# Editing an antibody Fv against a DUF3240 protein

The target is a DUF3240 domain-containing protein from Sphingomonadales.

Target sequence: MNRVVLRLSCAAGDADTIAEVLRDHLRAPVHLRREEVLGRDFDDAATGERVAGSLARAAIEVELADGQVASAVEAARTARRRLPFRWRTTAVLDGGRVE

Starting Fv (heavy chain H: and light chain L:, each numbered sequentially): VH: EVQLVESGGGLVQPGGSLRLSCAASGFTFSDYRMNWVRQAPGKGLEWVGEILPEPPRGTTHYAESVKGRFTISRDDSKNSLYLQMNSLKTEDTAVYYCARADVYYDESGNLHTYLDPWGQGTTVTVSS VL: DIVMTQTPLSLSVTPGQPASISCKSSQSLTGVFGVISLNWVLQKPGQSPQRLIYEASNRFSGVPDRFSGSGSGTDFTLKISRVEAEDVGVYYCMQDYRTITFGQGTKLEIK

Structure prediction before any mutation:
């Protein structure tokens, strides 16, 4: 079973609800970080963002099986959120936990 | 000019059904989360529910007091928001407003949401 | 649901005097990145509600600077430094953190 990291970029104000839904759906740790995105990243920018030249975003990352990606994205889609998000996956070549 | 106009209110008996409509104009309706908020006579505002901007069927969330009885839907091609109310109770008597969930970015680029504009409301009376 | 509790429920104020309205939430409205999901809404007599304050302390465009909001976590305050006749109406705090819930409202009247 191939493992991937799902990386989701959303509005900073949507991070809590999307992360909660992903954690509950996957029963897995979800990593969050704040991001400033310079420039117009996509057409969902509001007038204030266009003037400021940066977007207040969050990156949400979780490792999952390749076959779980579609259901995880659907869970995030249905989360209570204010703006669209974008997502991608990256293959995991190797990993582990060191005690 | 951004406008929201509610319609479909009226008198209905307990246990009955009623469908409210909200006609939107002056903005790209399909881009916005939409809300229903009600106000019982002489009382404060109570959120009823919301529908997200996801064609053709947006995700909905409801206040506990109406969950299972009320259904919010939207038709982006008609710029219209709907509230189907079933199993009506006297406690559902209120003025019903639709409201757009707009977004505002501050000077630092932080996203905020708020309800603006609100419609003028339509009155629903549930009584024997 | 997050419960929003406002005090007082009514105020009677002489024009030119200050007014203060408290709002408490049953849980924190601050997200993991510090976004505060607390708004203030004004309903003037015979009108639909209108926007006033977002994220606890920020005035919307067109809102006079005599209005100010403050607070974080669960405790929030709306202040009017000098009440004017046009300020009459019912003030609601509103949270948008999980669902949306409103406080019970504070009716402001002129003496």
């Amino acid at each position: 079973m191939n493992r991937v990291v799902l990386r989701l970029s959303c509005a900073a104000g949507d991070a809590d609800t999307i992360a909660e839904v992903l954690r509950d759906h996957l029963r897995a740790p979800v990593h969050l970080r704040r991001e400033e995105v310079l420039g117009r990243d996509f057409d969902d920018a509001a007038t204030g963002e266009r003037v400021a030249g940066s977007l207040a975003r969050a990156a949400i990352e979780v490792e999952l099986a390749d076959g779980q990606v579609a259901s995880a994205v659907e869970a995030a889609r249905t989360a209570r959120r204010r703006l669209p998000f974008r997502w991608r996956t990256t293959a995991v070549l190797d990993g582990g936990r060191v005690e | 000019e951004v406008q929201l106009v509610e319609s479909g209110g009226g008198l209905v008996q307990p246990g009955g059904s009623l469908r409210l409509s909200c006609a939107a104009s002056g903005f790209t309706f399909s881009d916005y989360r939409m809300n229903w908020v009600r106000q019982a006579p002489g009382k404060g505002l109570e959120w009823v529910g919301e529908i997200l901007p996801e064609p053709p069927r947006g995700t909905t969330h409801y206040a506990e007091s109406v969950k299972g009885r009320f259904t919010i839907s939207r038709d982006d091609s008609k710029n219209s928001l709907y509230l189907q109310m079933n199993s009506l109770k006297t406690e559902d008597t209120a003025v019903y407003y639709c409201a757009r969930a707009d977004v505002y970015y501050d000077e630092s680029g932080n996203l905020h949401t708020y309800l603006d504009p609100w419609g003028q409301g339509t009155t629903v009376t549930v009584s024997s | 649901d997050i419960v929003m509790t406002q005090t007082p429920l009514s105020l009677s104020v002489t024009p030119g005097q200050p007014a203060s309205i408290s709002c408490k939430s049953s849980q924190s409205l601050t997200g993991v990145f510090g976004v505060i999901s607390l708004n203030w809404v004004l309903q003037k007599p015979g009108q639909s509600p209108q926007r006033l304050i977002y994220e606890a302390s920020n005035r919307f465009s067109g809102v006079p600077d005599r209005f100010s909001g403050s607070g974080s976590g669960t405790d929030f305050t709306l202040k009017i430094s000098r009440v004017e006749a046009e300020d009459v109406g019912v003030y609601y705090c509103m949270q948008d953190y999980r669902t949306i819930t409103f406080g019970q409202g504070t009716k402001l009247e002129i003496k």

All structures and binding outcomes here are predictions from modelled interfaces, and none has been measured.

## 1. H:N110S+L:Y97H

Q: Claim: the H:N110S+L:Y97H mutant is a better binder than the template, meaning the best design so far. Agree or disagree?

A: Disagree; it is predicted to be about equal. H:Ser110 hydrogen-bonds to target Arg34 just as H:Asn110 does, so either small polar side chain seems to serve. In CDR-L3, L:His97 rests against target Asp16, which L:Tyr97 only grazes, but no net gain follows. The starting design remains the template.

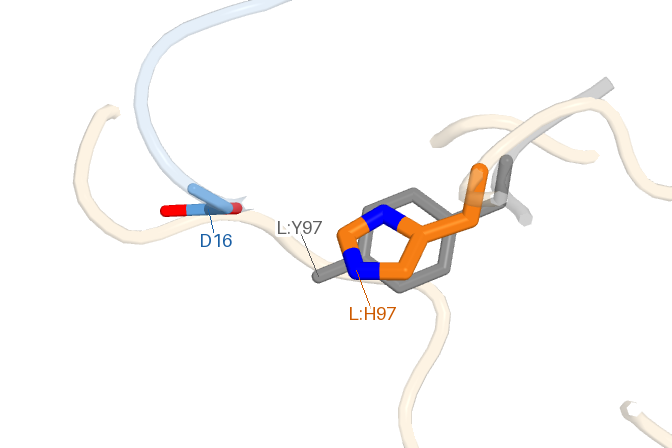
L:Y97H beside target Asp16, with the old side chain gray, the new one orange and the target blue. Dashes in these pictures mark polar contacts in a single prediction; the text goes by what most predictions agree on, which may be fewer bonds.

## 2. L:S37P+L:D96L

Q: After L:S37P+L:D96L, does the Fv bind the target more or less avidly?

A: Far less avidly, the prediction says. In the template, L:Asp96 forms a salt bridge with target Arg80 and backbone hydrogen bonds with Arg80 and Arg82, while L:Ser37 brushes Arg82. The mutant cannot be placed reliably on the target. Leucine removes a charge suited to this arginine-rich loop, and proline may distort CDR-L1, so either could be responsible. Neither is kept.

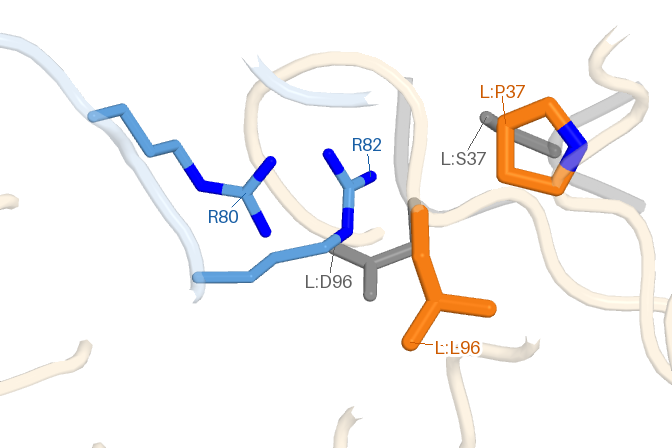
L:D96L and L:S37P with target Arg80 and Arg82, the mutant laid onto the template's pose.

## 3. H:E50Q+L:V35G

Q: If you tried H:E50Q+L:V35G, what outcome for binding would you anticipate?

A: A large predicted decline, with no dependable bound structure. H:Glu50 in CDR-H2 lies against target Arg80 and forms a salt bridge that neutral glutamine cannot make. L:Val35 has no steady target contact, although glycine could loosen its loop. The lost charge is a plausible cause, but the pair does not isolate it. The template stands.

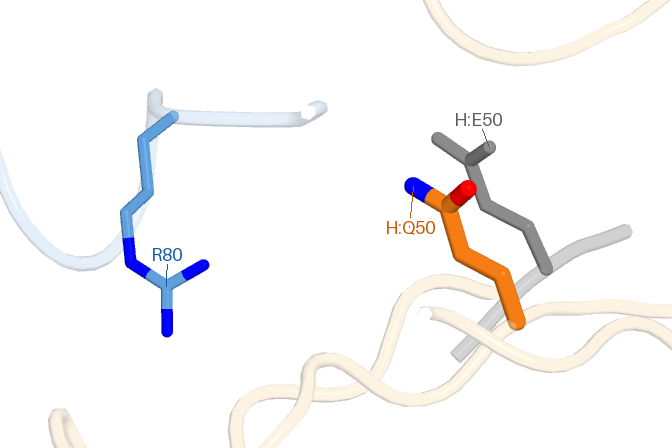
H:E50Q beside target Arg80.

## 4. L:F33E

Q: Claim: the L:F33E mutant is a better binder than the template. Agree or disagree?

A: Disagree; it is predicted to bind far worse. L:Phe33 in CDR-L1 nestles between target helix residues Ala12 and Ala15 and strand residues Leu32, Arg33, Arg34 and Ala58. With glutamate, no convincing complex emerges. This patch apparently needs a broad nonpolar surface more than a charge partner for its arginines, so phenylalanine stays.

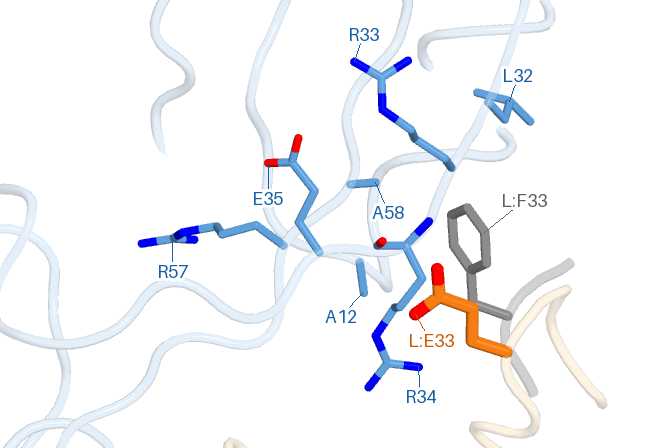
L:F33E laid onto the template's pose, near target Ala12, Leu32, Arg33, Arg34 and Ala58.

## 5. H:Y105D+L:R98K

Q: After H:Y105D+L:R98K, is the target bound more or less avidly?

A: Apparently neither; predicted binding looks unchanged. H:Tyr105 in CDR-H3 lies along target Ala46, Gly48 and Glu49 and hydrogen-bonds to Glu49, whereas aspartate only skims Ala46 and Thr47. H:Leu111 gains contact with target Ala46, perhaps compensating. L:Lys98 loses arginine's backbone hydrogen bond with target Arg80 but preserves the salt bridge to Glu20. Neither edit is adopted.

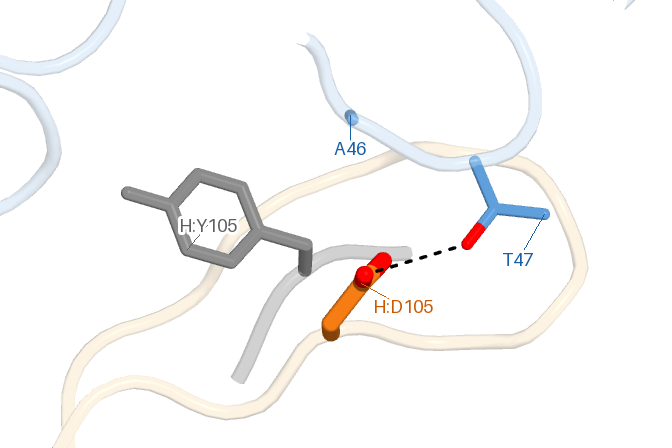
H:Y105D near target Ala46 and Thr47, with the template laid onto the new pose.

## 6. H:E54R+L:V32P

Q: What would you anticipate for binding if you tried H:E54R+L:V32P?

A: A steep decline in predicted binding, and the mutant's placement is uncertain. H:Glu54 forms a salt bridge with target Arg81, which arginine would tend to repel. L:Val32 touches target Asp16 and makes a backbone hydrogen bond with it, which rigid proline, lacking an amide hydrogen, could disrupt. Both edits are suspect, and both are dropped.

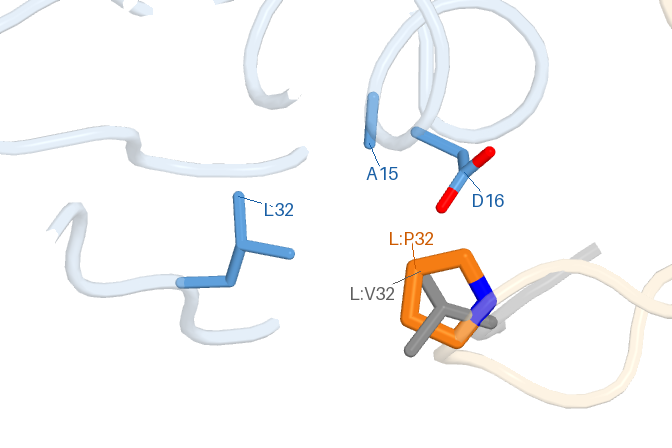
L:V32P with target Ala15, Asp16 and Leu32.

## 7. H:L111M+L:S37Q

Q: Claim: H:L111M+L:S37Q makes a better binder than the template. Agree or disagree?

A: Disagree; computed binding is about equal. H:Leu111 sits against target Arg82 and Leu83, and methionine trades the Leu83 contact for Gly13. L:Gln37, like serine, only brushes target Arg82. Elsewhere, H:Tyr105 reaches target Ala56 and L:Thr99 gains a backbone hydrogen bond with Arg81, without overall benefit. The template is unchanged.

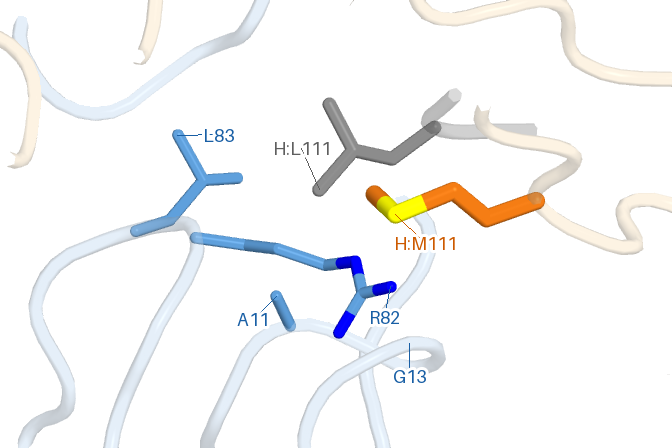
H:L111M among target Ala11, Gly13, Arg82 and Leu83.

## 8. L:G31I+L:F33H

Q: After L:G31I+L:F33H, does the Fv bind more or less avidly?

A: Much less avidly, by prediction, and no trustworthy pose is found. Histidine keeps a ring at L:33 but is smaller and more polar, probably a poor match for target Ala12, Ala15 and Ala58. L:Gly31 only grazes target Asp16, yet branched isoleucine could strain the loop. Their effects cannot be separated, and neither edit goes forward.

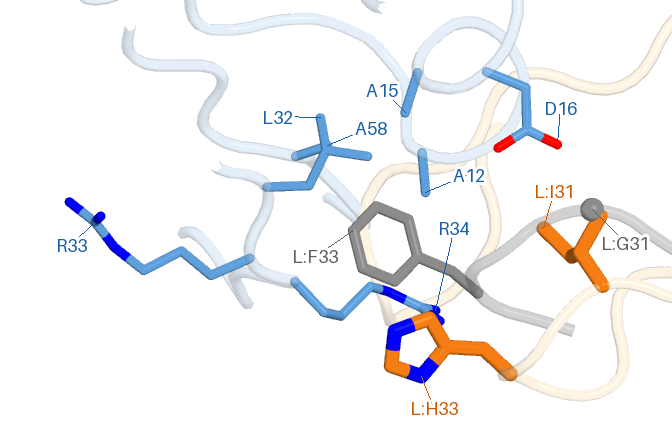
L:F33H and L:G31I laid onto the template's pose, near target Ala12, Ala15, Asp16 and Ala58.

## 9. L:F33R+L:S37E

Q: If you tried L:F33R+L:S37E, what outcome would you anticipate?

A: A predicted decline. Arginine replaces the L:Phe33 ring with a positive charge near target Arg33 and Arg34, a likely mismatch. L:Glu37 might in principle pair with target Arg82, which serine hardly reaches, but there is no reliable bound structure to show this. The template is retained.

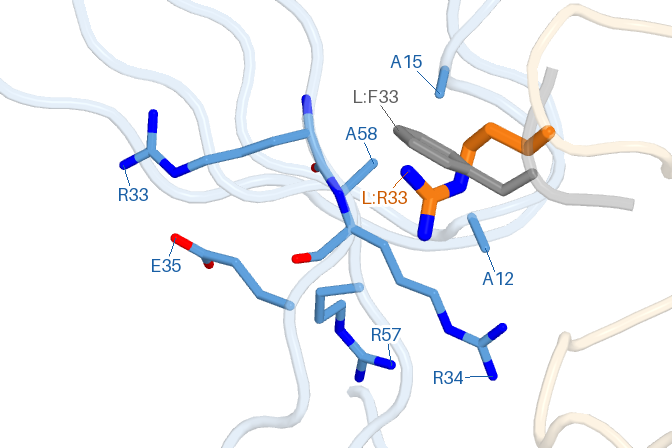
L:F33R near target Ala12, Ala15, Arg33, Arg34 and Ala58.

## 10. H:Y105I

Q: Claim: the H:Y105I mutant binds better than the template. Agree or disagree?

A: Disagree; the two are modelled as about equal. Isoleucine keeps tyrosine's contact with target Gly48 but gives up Ala46 and Glu49, including the hydrogen bond. Meanwhile, H:Glu54 gains salt bridges with target Arg77 and Arg80. Either the tyrosine contributes little or these gains offset its loss. The edit is not adopted.

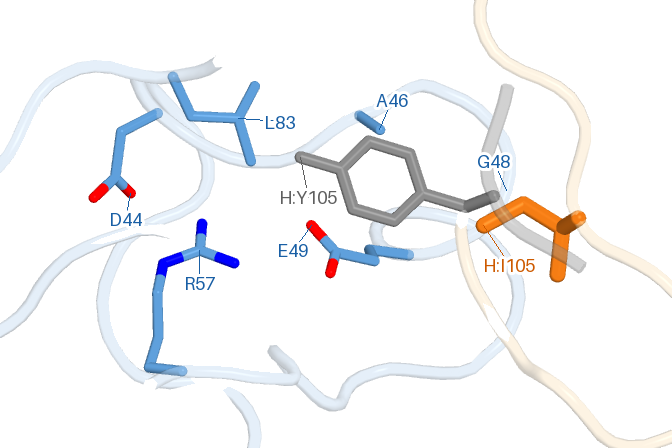
H:Y105I near target Ala46, Gly48 and Glu49.

## 11. H:Y104I+L:S37F

Q: After H:Y104I+L:S37F, does the Fv bind the target more or less avidly?

A: More avidly, the prediction suggests. Where L:Ser37 scarcely meets target Arg82, phenylalanine presses against both Arg82 and Gly13, plausibly filling space between the target's loop and helix. H:Arg33 also gains a hydrogen bond to the backbone of target Arg81. Neither residue at H:104 makes steady contact, though an indirect contribution remains possible. Both edits enter the template.

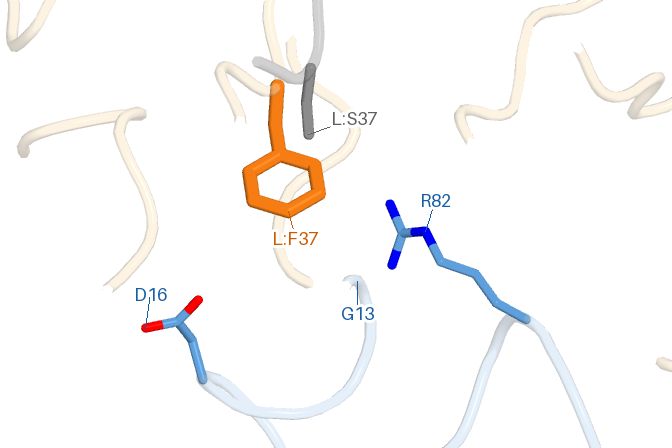
L:S37F with target Gly13, Asp16 and Arg82.

## 12. H:V103R+L:T99L

Q: What outcome for binding would you anticipate from H:V103R+L:T99L?

A: A predicted improvement. L:Leu99 lies against target Arg81, which threonine only brushes, and its nonpolar side chain may suit arginine's hydrocarbon stem. H:Arg103 just reaches target Leu83, while valine has no steady contact. In addition, H:Glu54 pairs with target Arg77, H:Thr59 meets Thr78, and L:Tyr97 hydrogen-bonds to Asp16. Neither edit can take sole credit, and both are carried forward.

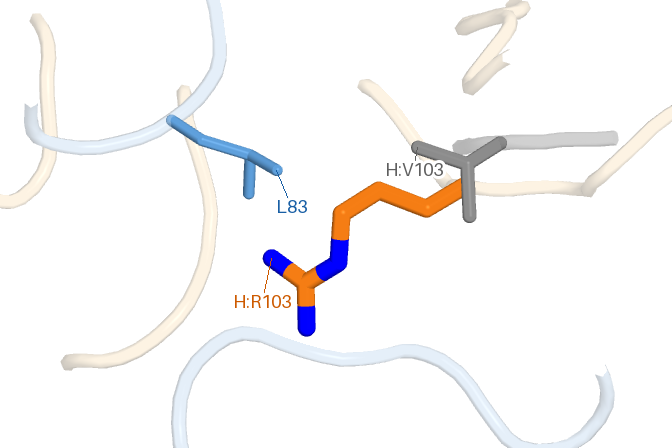
H:V103R beside target Leu83.

## 13. H:E50Q+H:N110W

Q: Claim: H:E50Q+H:N110W gives a better binder than the template. Agree or disagree?

A: Disagree; it is expected to bind far worse, and its pose is unresolved. H:Glu50, now paired with target Arg81, loses its charge. Tryptophan may be too bulky where H:Asn110 hydrogen-bonds to target Arg34. Both mutants containing H:E50Q fare very poorly, which implicates that edit without isolating it. The pair is discarded.

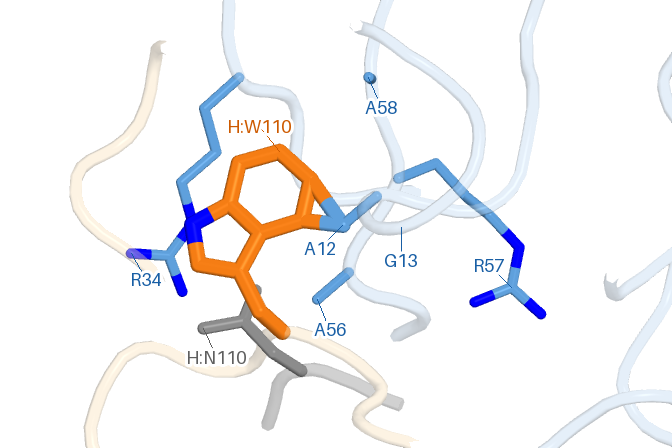
H:N110W near target Ala12, Arg34, Ala56 and Ala58.

## 14. L:V35I

Q: After L:V35I, is the target bound more or less avidly?

A: More avidly, as modelled. L:Val35 makes no steady contact, but isoleucine, one carbon larger, reaches Ala12 on the target helix. This added nonpolar contact probably explains the gain, even though H:Thr59 no longer rests against target Thr78. The edit joins the template.

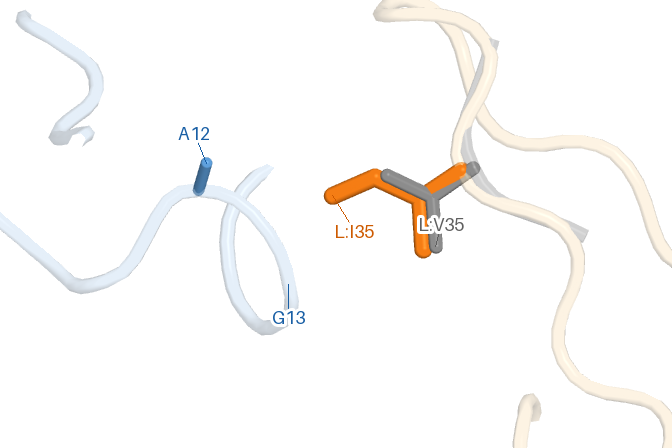
L:V35I beside target Ala12 and Gly13.

## 15. H:L52W

Q: If you tried H:L52W, what would you anticipate for binding?

A: A large predicted decline. H:Leu52 in CDR-H2 rests on target Arg80 and Arg81, and tryptophan keeps both while adding Leu83. However, in CDR-H3, H:Arg103 loses its contact and salt bridge with target Glu49, and H:Gly109 loses its backbone hydrogen bond with Ala56. The larger ring may shift the overall fit, so extra local contact can mislead. Leucine stays.

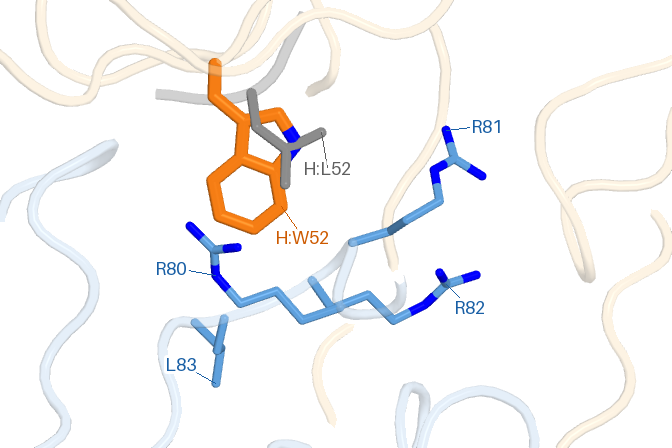
H:L52W with target Arg80, Arg81, Arg82 and Leu83.

## 16. H:D106N+L:R98K

Q: Claim: the H:D106N+L:R98K mutant outbinds the template. Agree or disagree?

A: Disagree; predicted binding is about equal. Lysine again maintains the L:98 salt bridge with target Glu20, and H:Asn106 gives up only a faint contact with Ala52. The links from H:Arg103 to target Glu49 and H:Gly109 to Ala56 vanish here too, so their loss alone is unlikely to explain the H:L52W result. The template stays as it is.

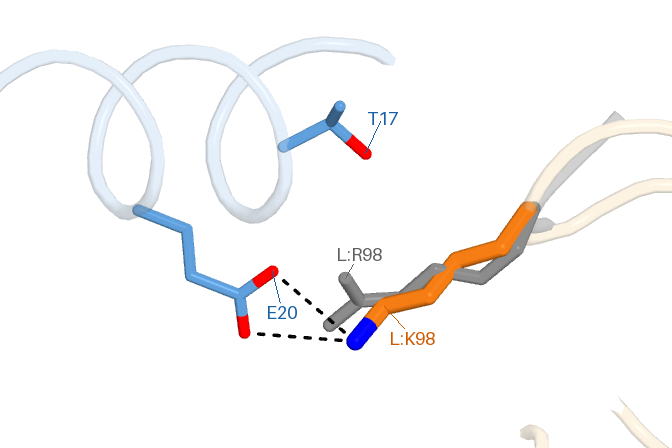
L:R98K beside target Thr17 and Glu20.

## 17. L:I35T

Q: After L:I35T, does the Fv bind more or less avidly?

A: Less avidly, according to the prediction. Smaller, polar threonine loses isoleucine's contact with target Ala12, supporting the value of nonpolar reach here. Contacts also shift at the target's arginine loop: H:Glu50 switches from Arg81 to Arg80, and H:Arg33 loses its hydrogen bond to the Arg81 backbone. Isoleucine is kept.

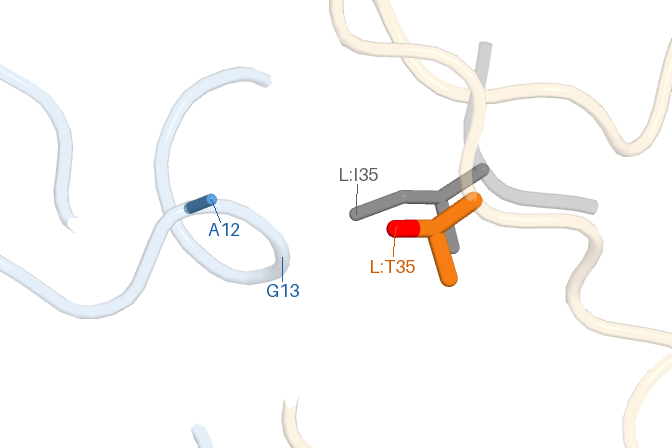
L:I35T beside target Ala12 and Gly13.

## 18. H:P55G+H:R103V

Q: If you tried H:P55G+H:R103V, what outcome would you anticipate?

A: Essentially no predicted change. H:55 makes no steady contact as proline or glycine. H:Arg103 lies against target Ala46 and forms a salt bridge with Glu49, whereas valine only skims Ala46. The arginine thus looks dispensable, hinting that L:T99L matters more in mutant 12, although the other edits cloud that comparison. The template is retained.

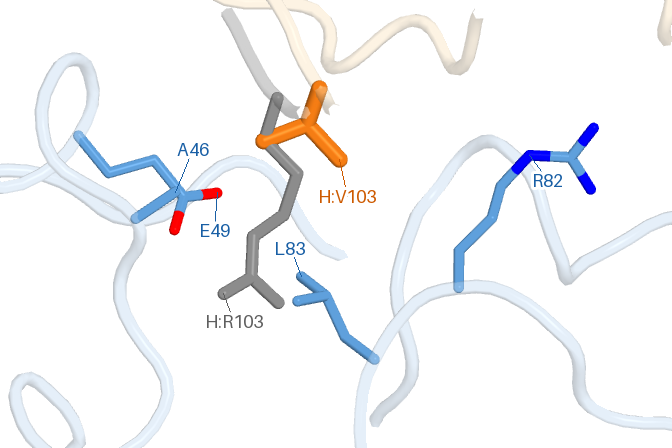
H:R103V with target Ala46, Glu49, Arg82 and Leu83.

## What this target wants from a binder

The best design is mutant 14, which carries H:V103R+H:Y104I+L:V35I+L:S37F+L:T99L. It is predicted to bind far better than the start, with moderate confidence in its modelled interface.

Final sequence: VH: EVQLVESGGGLVQPGGSLRLSCAASGFTFSDYRMNWVRQAPGKGLEWVGEILPEPPRGTTHYAESVKGRFTISRDDSKNSLYLQMNSLKTEDTAVYYCARADRIYDESGNLHTYLDPWGQGTTVTVSS VL: DIVMTQTPLSLSVTPGQPASISCKSSQSLTGVFGIIFLNWVLQKPGQSPQRLIYEASNRFSGVPDRFSGSGSGTDFTLKISRVEAEDVGVYYCMQDYRLITFGQGTKLEIK

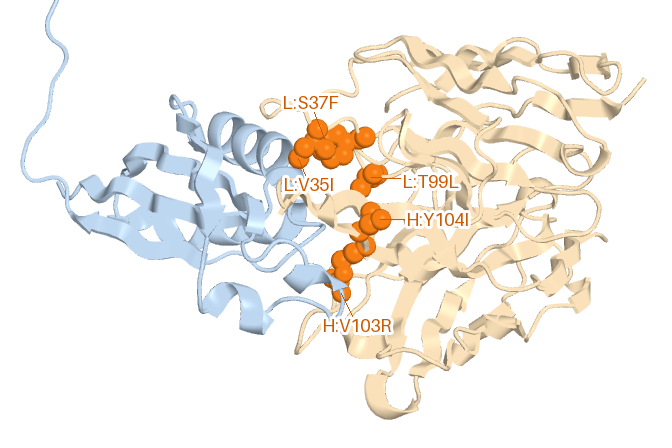
The final complex, with the target pale blue, the binder pale orange and side chains that differ from the start as orange spheres.

The predictions favor nonpolar CDR-L1 side chains against the target surface around Ala12 and Gly13. Single edits support phenylalanine at L:33 and isoleucine at L:35. Paired edits suggest phenylalanine at L:37, between target Gly13 and Arg82, and leucine at L:99 in CDR-L3, against target Arg81.

They also favor keeping acidic H:Glu50, H:Glu54 and L:Asp96 facing target Arg77 and Arg80 to Arg82, though this evidence comes from double mutants. Either arginine or lysine at L:98 suits target Glu20. H:103 and H:105 appear tolerant, as do H:110 and H:111 for conservative edits.

The predictions argue against charged or polar residues at L:33, smaller side chains at L:35 and tryptophan in place of H:Leu52. Less certainly, they discourage proline at L:32 or L:37 and added bulk at L:31 or H:110.